Side-chain changes in a minibinder directed at primosomal protein N'

The target was a primosomal protein N' 3' DNA-binding domain-containing protein from Candidatus Margulisiibacteriota, possibly a single domain of it.

Target sequence: MKFVEVLINKSKIYTYQVPAHLEKDILVGSEIEVPLRSKQTIGYVLNFVPTPEFPTKDISQIKRAARVFDEALVKLAEWMAQYYRCYLSTALKAILPKEK

Starting 93-residue minibinder: NPVMTEDKFLEIVELMGKSAKRASPESMKKFLKHFWKVLKKASKETKKKWGEKAIKLVEEYEKKVKKKGESKKEEEIFKLLKKFFKNLRDGKQ

Folding the sequences together gives this model.
């Protein structure tokens, strides 16, 4: 079983389970659709994590096969977060482009 | 905040080169703005030394990317990186 942290709205990071049929296709930087508060929303895969100690919902689908970023950009954001002592989501918000 | 070591600096430079494959030029510009805030504190001698090393690494990495077919976005990012590190070497903002 695979689990991922997903950046939603450039502000929050939530954990989702990867359904078995998506495991081969999902990568860091994948644009995906996930359930959040009774709605389907767009998110971006940041990393793979161990099985969480809390229940998770599943990723609904992969929206784009092509990655919109990779592990290198996430590592840059991680360095920023450590240096400035902020959440990774804050560092990612600072460097990812605006949607509009 | 801990002082950035030369090894960590070069690791970050390598990550910037690697990220060019998928990152937008806008994202790189935003990262470089914050990176400059860290680097401006270094001595003139450190800025020159690290700028020279970074330019060589960026140029070596771009040469490899050009052999594989550099995209327009990658080309723009490498221009940003080269300009940034030339300014660091020369003590410019």
């Amino acid at each position: 079983m695979k689990f991922v942290e997903v950046l939603i709205n450039k502000s929050k990071i939530y954990t989702y389970q990867v359904p078995a049929h998506l495991e081969k296709d999902i990568l860091v930087g994948s644009e995906i659709e996930v359930p959040l508060r009774s709605k389907q929303t767009i998110g971006y895969v940041l990393n793979f994590v161990p099985t969480p100690e809390f229940p998770t919902k599943d990723i609904s689908q992969i929206k784009r096969a092509a990655r919109v970023f990779d592990e290198a950009l996430v590592k840059l954001a991680e360095w920023m977060a450590q240096y400035y002592r902020c959440y990774l989501s804050t560092a990612l918000k600072a460097i990812l482009p605006k949607e509009k | 905040n801990p002082v950035m070591t030369e090894d960590k600096f070069l690791e970050i430079v390598e990550l910037m080169g690697k990220s060019a494959k998928r990152a937008s030029p806008e994202s790189m510009k935003k990262f470089l703005k914050h990176f400059w805030k860290v680097l401006k504190k270094a001595s003139k001698e450190t800025k020159k030394k690290w700028g020279e090393k970074a330019i060589k690494l960026v140029e070596e990495y771009e040469k490899k990317v050009k052999k594989k077919g550099e995209s327009k976005k990658e080309e723009e990012i490498f221009k940003l990186l080269k300009k940034f590190f030339k300014n660091l070497r020369d003590g410019k903002q």

The site on the target comprised the helical residues Ala72, Leu73, Lys75, Leu76, Trp79, Met80, Tyr83, Tyr84, Ala94 and Ile95, bordered by loop residues Arg67 to Asp70, Arg85, and Leu96 to Lys98. The binder faced it mainly with its N-terminal loop and first two helices. Each candidate was made by mutating the incumbent, the best binder so far. All structures and binding outcomes were computed rather than measured.

The first candidate carried Val38→Met in helix 2, where valine lay against target Trp79 and Tyr83. The predicted result was a large loss in binding. Methionine kept both contacts and reached target Tyr84, while binder Ser19 left target Ala72. The longer side chain may have shifted the binder.

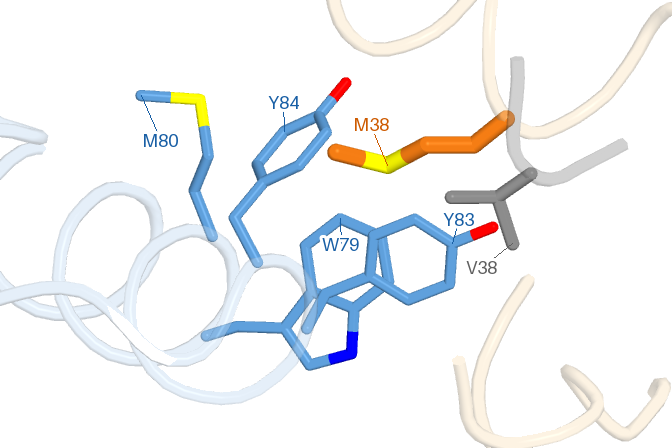
Val38→Met beside target Trp79, Tyr83 and Tyr84, with the old side chain gray, the new one orange and target residues blue. The close-ups each come from a single predicted structure, whose polar contacts are dashed; the discussion ignores those that don't recur across predictions.

Leu15→Phe changed a helix 1 residue that rested on target Ala72, Lys75 and Leu76. The candidate was predicted to bind far worse. It could not be placed reliably on the target, so crowding by the ring remained only a conjecture.

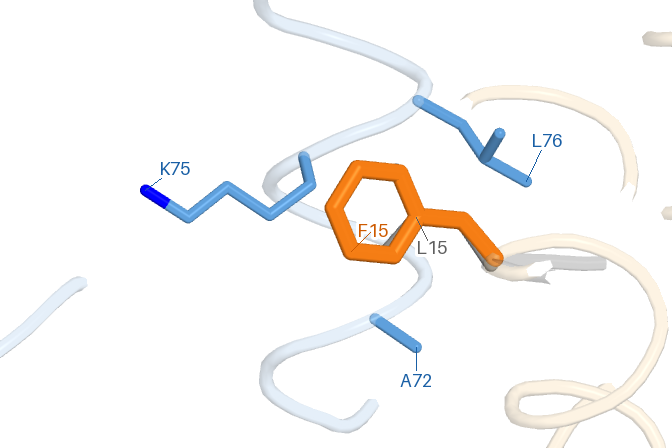
Leu15→Phe with target Ala72, Lys75 and Leu76.

Ser27→Leu + Lys30→Ile replaced helix 2 residues that hydrogen-bonded to the target backbone, at Ile95 and Leu96 respectively; the lysine also touched target Ala94 and Ile95. The pair yielded a much looser binder in the prediction. Leucine contacted Ala94 and Ile95, but isoleucine found no lasting partner and both bonds disappeared. Nonpolar side chains probably could not satisfy this backbone, although neither mutation was tested alone.

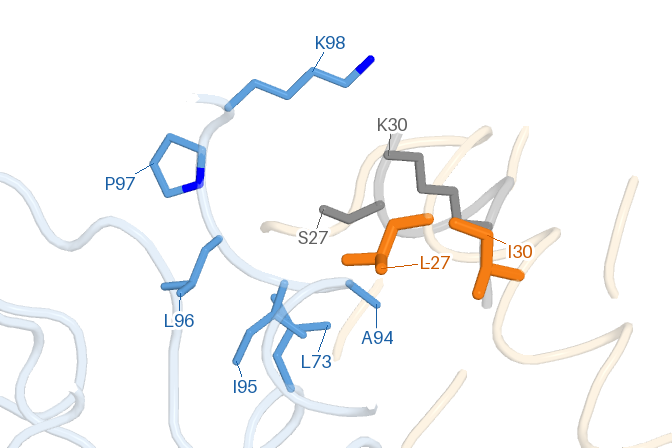
Ser27→Leu + Lys30→Ile with target Ala94, Ile95 and Leu96.

Ile12→Ala + Ser19→Asp altered helix 1, where isoleucine touched target Trp79 and serine touched target Ala72 and Leu73. The computed outcome was a large loss. Alanine still met Trp79, whereas aspartate retained only Ala72. Thinner cover of the tryptophan, or a charge beside nonpolar residues, could have been responsible.

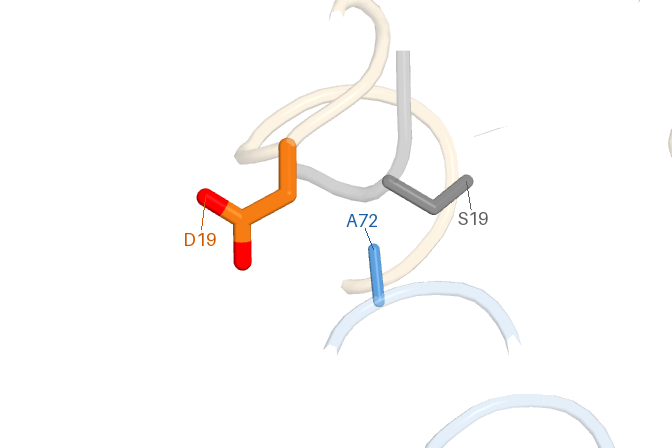
Ser19→Asp with target Ala72, the old binder superimposed on the new pose.

His34→Trp replaced a helix 2 residue that touched target Met80 and shared a backbone hydrogen bond with target Tyr84. Predicted binding ended up far worse. Tryptophan contacted both residues without that bond, and binder Met16 and Ser19 lost their nonpolar contacts, suggesting that the bulkier ring displaced helix 1.

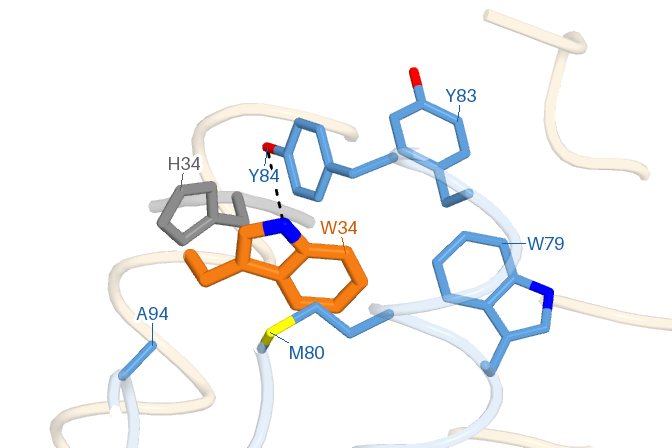
His34→Trp with target Trp79, Met80 and Tyr84.

Gly17→Asn + Ser19→Ala paired a helix 1 position lacking any regular target contact with the serine on target Ala72 and Leu73. These mutations yielded a tighter predicted binder, which became the incumbent. Asn17 had no regular contact either, Ala19 touched Ala72, and binder Pro2 met target Tyr83. Alanine plausibly suited both the helix and the nonpolar surface, but replacing the flexible glycine may also have helped.

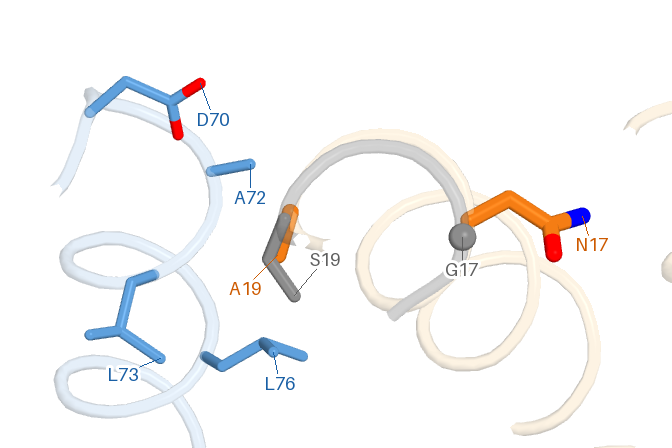
Gly17→Asn + Ser19→Ala with target Ala72 and Leu73.

Leu15→Phe was then applied to the new incumbent, whose leucine still touched target Ala72, Lys75 and Leu76. The prediction was a large loss. Phenylalanine gave up Ala72, and binder Pro2 and Lys8 parted from target Tyr83 and Trp79. The rigid ring apparently fitted this surface less well than leucine.

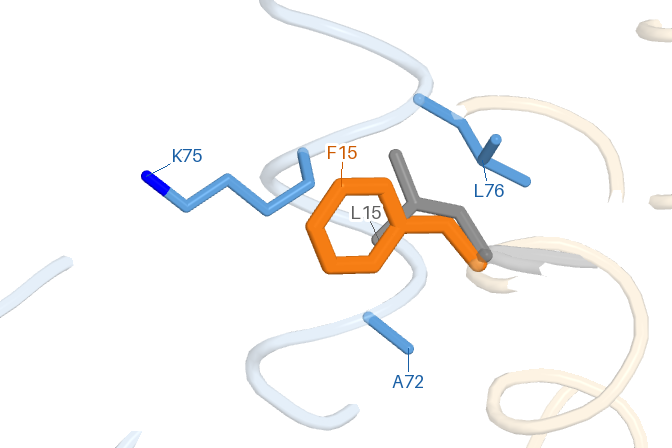
Leu15→Phe beside target Ala72, Lys75 and Leu76.

Ile12→Glu changed the helix 1 residue lying on target Trp79. The candidate was expected to bind far worse. Glutamate still reached the ring, but binder Phe31 lost target Met80. A carboxylate was probably a poor substitute for branched hydrocarbon against tryptophan.

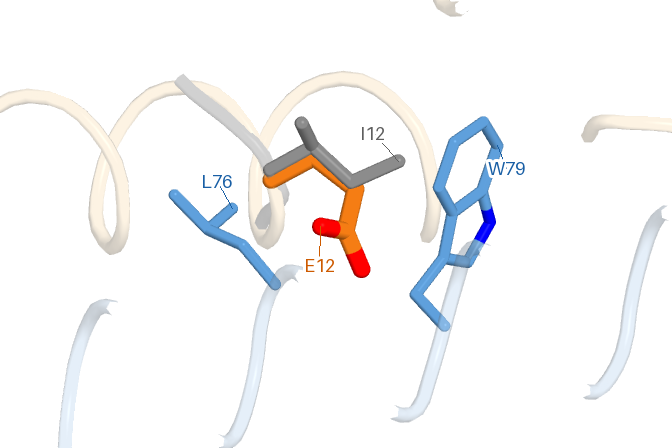
Ile12→Glu with target Leu76 and Trp79.

Arg22→His altered a helix 1 residue that touched target Arg67, Phe69 and Asp70, forming a salt bridge with Asp70 but lying near the positive Arg67. It yielded a tighter binder in the model and was carried forward. Histidine kept these neighbours and hydrogen-bonded to Asp70, while binder Ala19 and Ala23 gained target Leu73. The mostly neutral ring likely relieved repulsion while preserving a polar link.

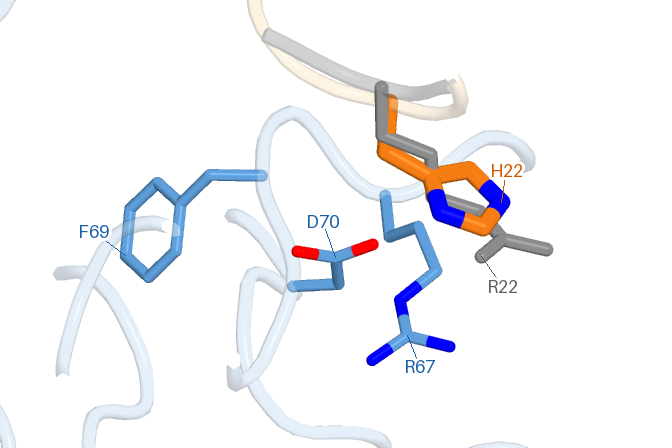
Arg22→His with target Arg67, Phe69 and Asp70.

His22→Ile + Glu26→Val replaced that histidine and a helix 2 glutamate resting on target Pro97. The computed result was a loss. Both new residues kept their neighbours, but the bond to target Asp70 vanished and binder Ala19 left target Leu73. The missing bond was a plausible cause, though valine may have contributed.

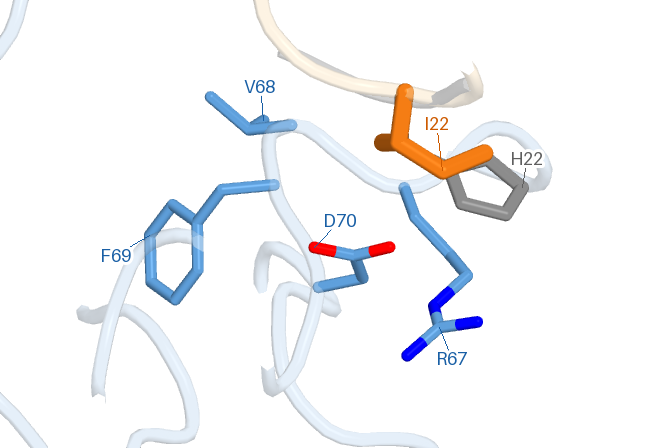
His22→Ile with target Arg67, Phe69 and Asp70.

Ala19→Phe + Lys21→Ile changed helix 1, where alanine sat on target Ala72 and Leu73 and lysine grazed target Asp70. Modelled binding ended up far worse. Phenylalanine met target Leu73 and Leu76, isoleucine made no lasting contact, and binder Ala23 lost Leu73. The ring may have held the helices apart, but its effect was not isolated.

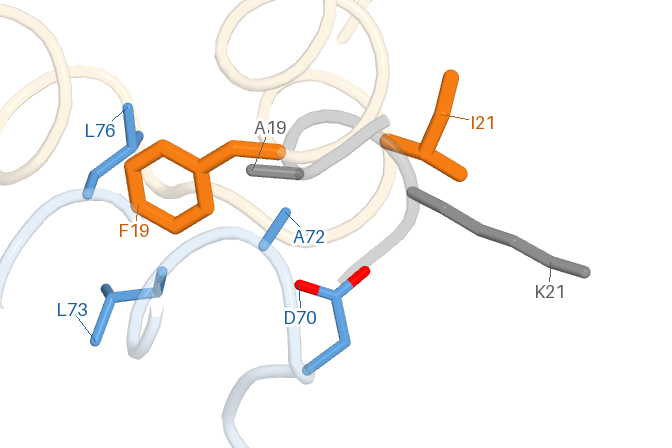
Ala19→Phe + Lys21→Ile with target Asp70, Ala72, Leu73 and Leu76.

Ser27→Asp replaced the helix 2 hydroxyl bonded to the backbone of target Ile95. It yielded a much looser predicted binder. Aspartate touched target Leu96 without that bond, and binder Ala23, Glu26 and Phe31 each lost a contact. Serine probably acted as a hydrogen-bond donor, a role that neither charged aspartate nor the earlier leucine could fill.

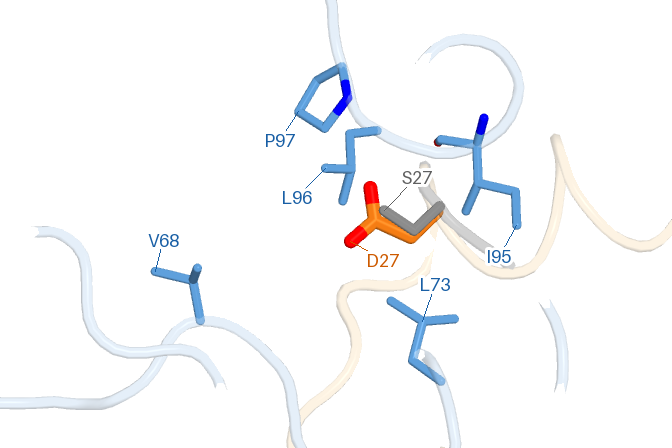
Ser27→Asp with target Ile95, Leu96 and Pro97.

Ala23→Ser + Lys37→Glu changed a loop residue on target Leu73 and a helix 2 residue that brushed target Tyr84. The prediction was essentially no change, and the incumbent stayed. Serine only skimmed target Val68 and Leu73, and glutamate remained marginal at Tyr84, suggesting that both positions were peripheral.

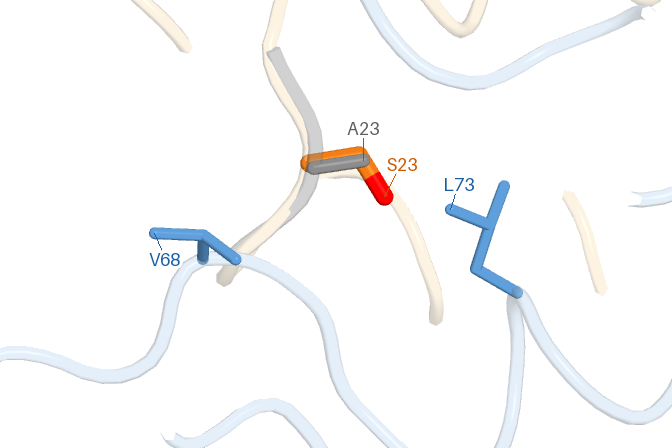
Ala23→Ser with target Val68 and Leu73.

Asn1→Glu altered the binder's N-terminal residue, which lay against target Tyr83. The candidate was predicted to bind about as well as before and was not adopted. Glutamate made no stable contact, implying that the original one contributed little.

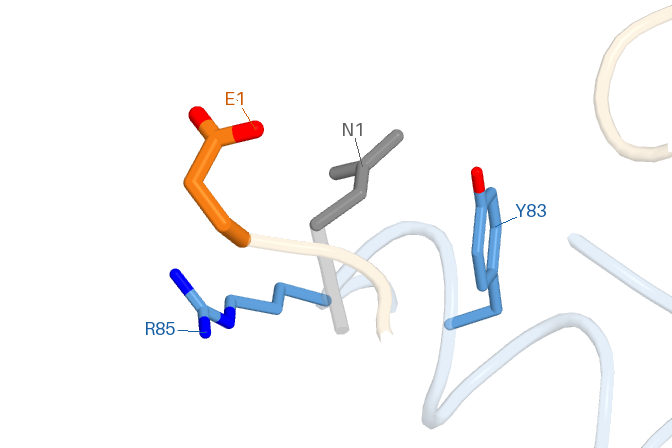
Asn1→Glu with target Tyr83 and Arg85.

Asn1→Leu put a nonpolar side chain at the same position beside target Tyr83. It yielded a binder computed to be about equivalent to the incumbent, which was retained. Leucine touched the tyrosine, but a mobile chain end perhaps gained little from this.

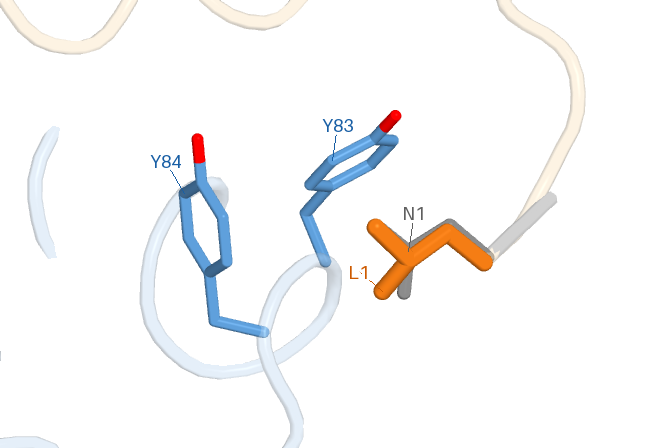
Asn1→Leu with target Tyr83 and Tyr84.

Phe35→Leu removed a helix 2 ring that rested on target Trp79. The computed outcome was no appreciable change, so phenylalanine was kept. Leucine maintained the contact, suggesting that nonpolar bulk sufficed without aromaticity.

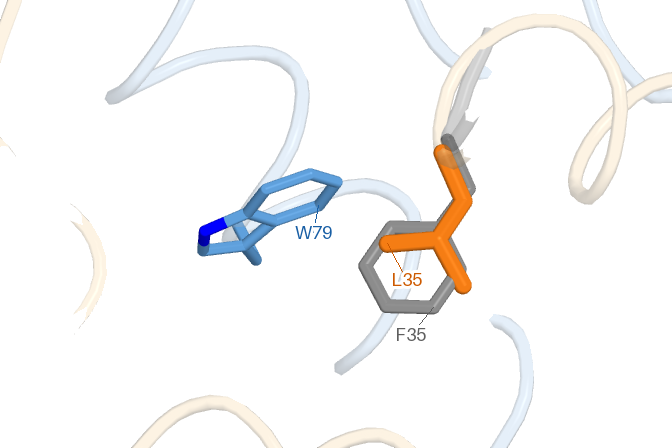
Phe35→Leu with target Trp79.

Asn1→Ala shortened the terminal side chain lying on target Tyr83. Predicted binding ended up about the same, and the incumbent stood. Alanine still touched the tyrosine, consistent with a tolerant position.

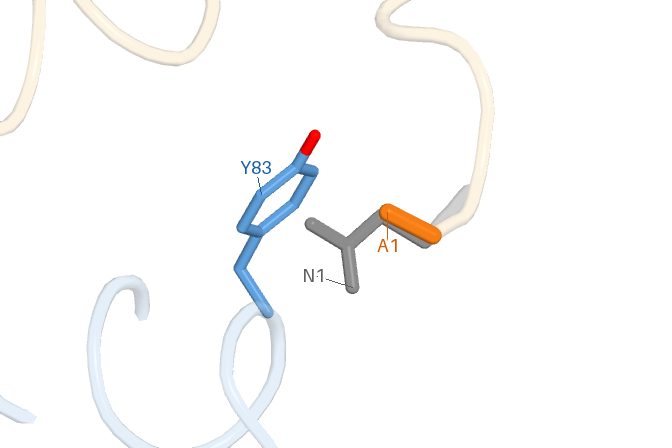
Asn1→Ala with target Tyr83.

The best design overall carried Gly17→Asn + Ser19→Ala + Arg22→His. It was predicted to bind far better than the starting design, and its interface was modelled with confidence.

Final sequence: NPVMTEDKFLEIVELMNKAAKHASPESMKKFLKHFWKVLKKASKETKKKWGEKAIKLVEEYEKKVKKKGESKKEEEIFKLLKKFFKNLRDGKQ

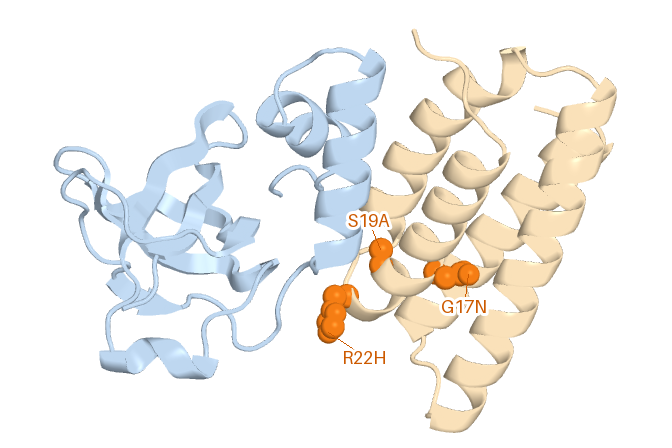
The final complex, with the target pale blue, the binder pale orange and side chains that differ from the start as orange spheres.

The predictions favored a binder that covered the target's nonpolar helical face without crowding it. Binder Met4, Lys8, Ile12, Phe31, Phe35 and Val38 surrounded target Trp79, while binder Leu15, Met16 and Phe31 covered target Leu76. On the binder, isoleucine was preferred at position 12, leucine at 15, histidine at 34 and valine at 38. Position 19 appeared to need a small nonpolar residue, although it was only ever mutated alongside another.

At the target's loops, the predictions favored specific polar partners: binder His22 for target Asp70, with little charge facing target Arg67, and binder Ser27 and Lys30 for the backbone of target Ile95 and Leu96. Binder positions 1, 23, 35 and 37 tolerated the mutations tried. The changes to avoid, on this computed evidence, were extra bulk at 15, 19, 34 or 38, acidic residues at 12, 27 and probably 19, and nonpolar replacements that gave up hydrogen bonds to the target.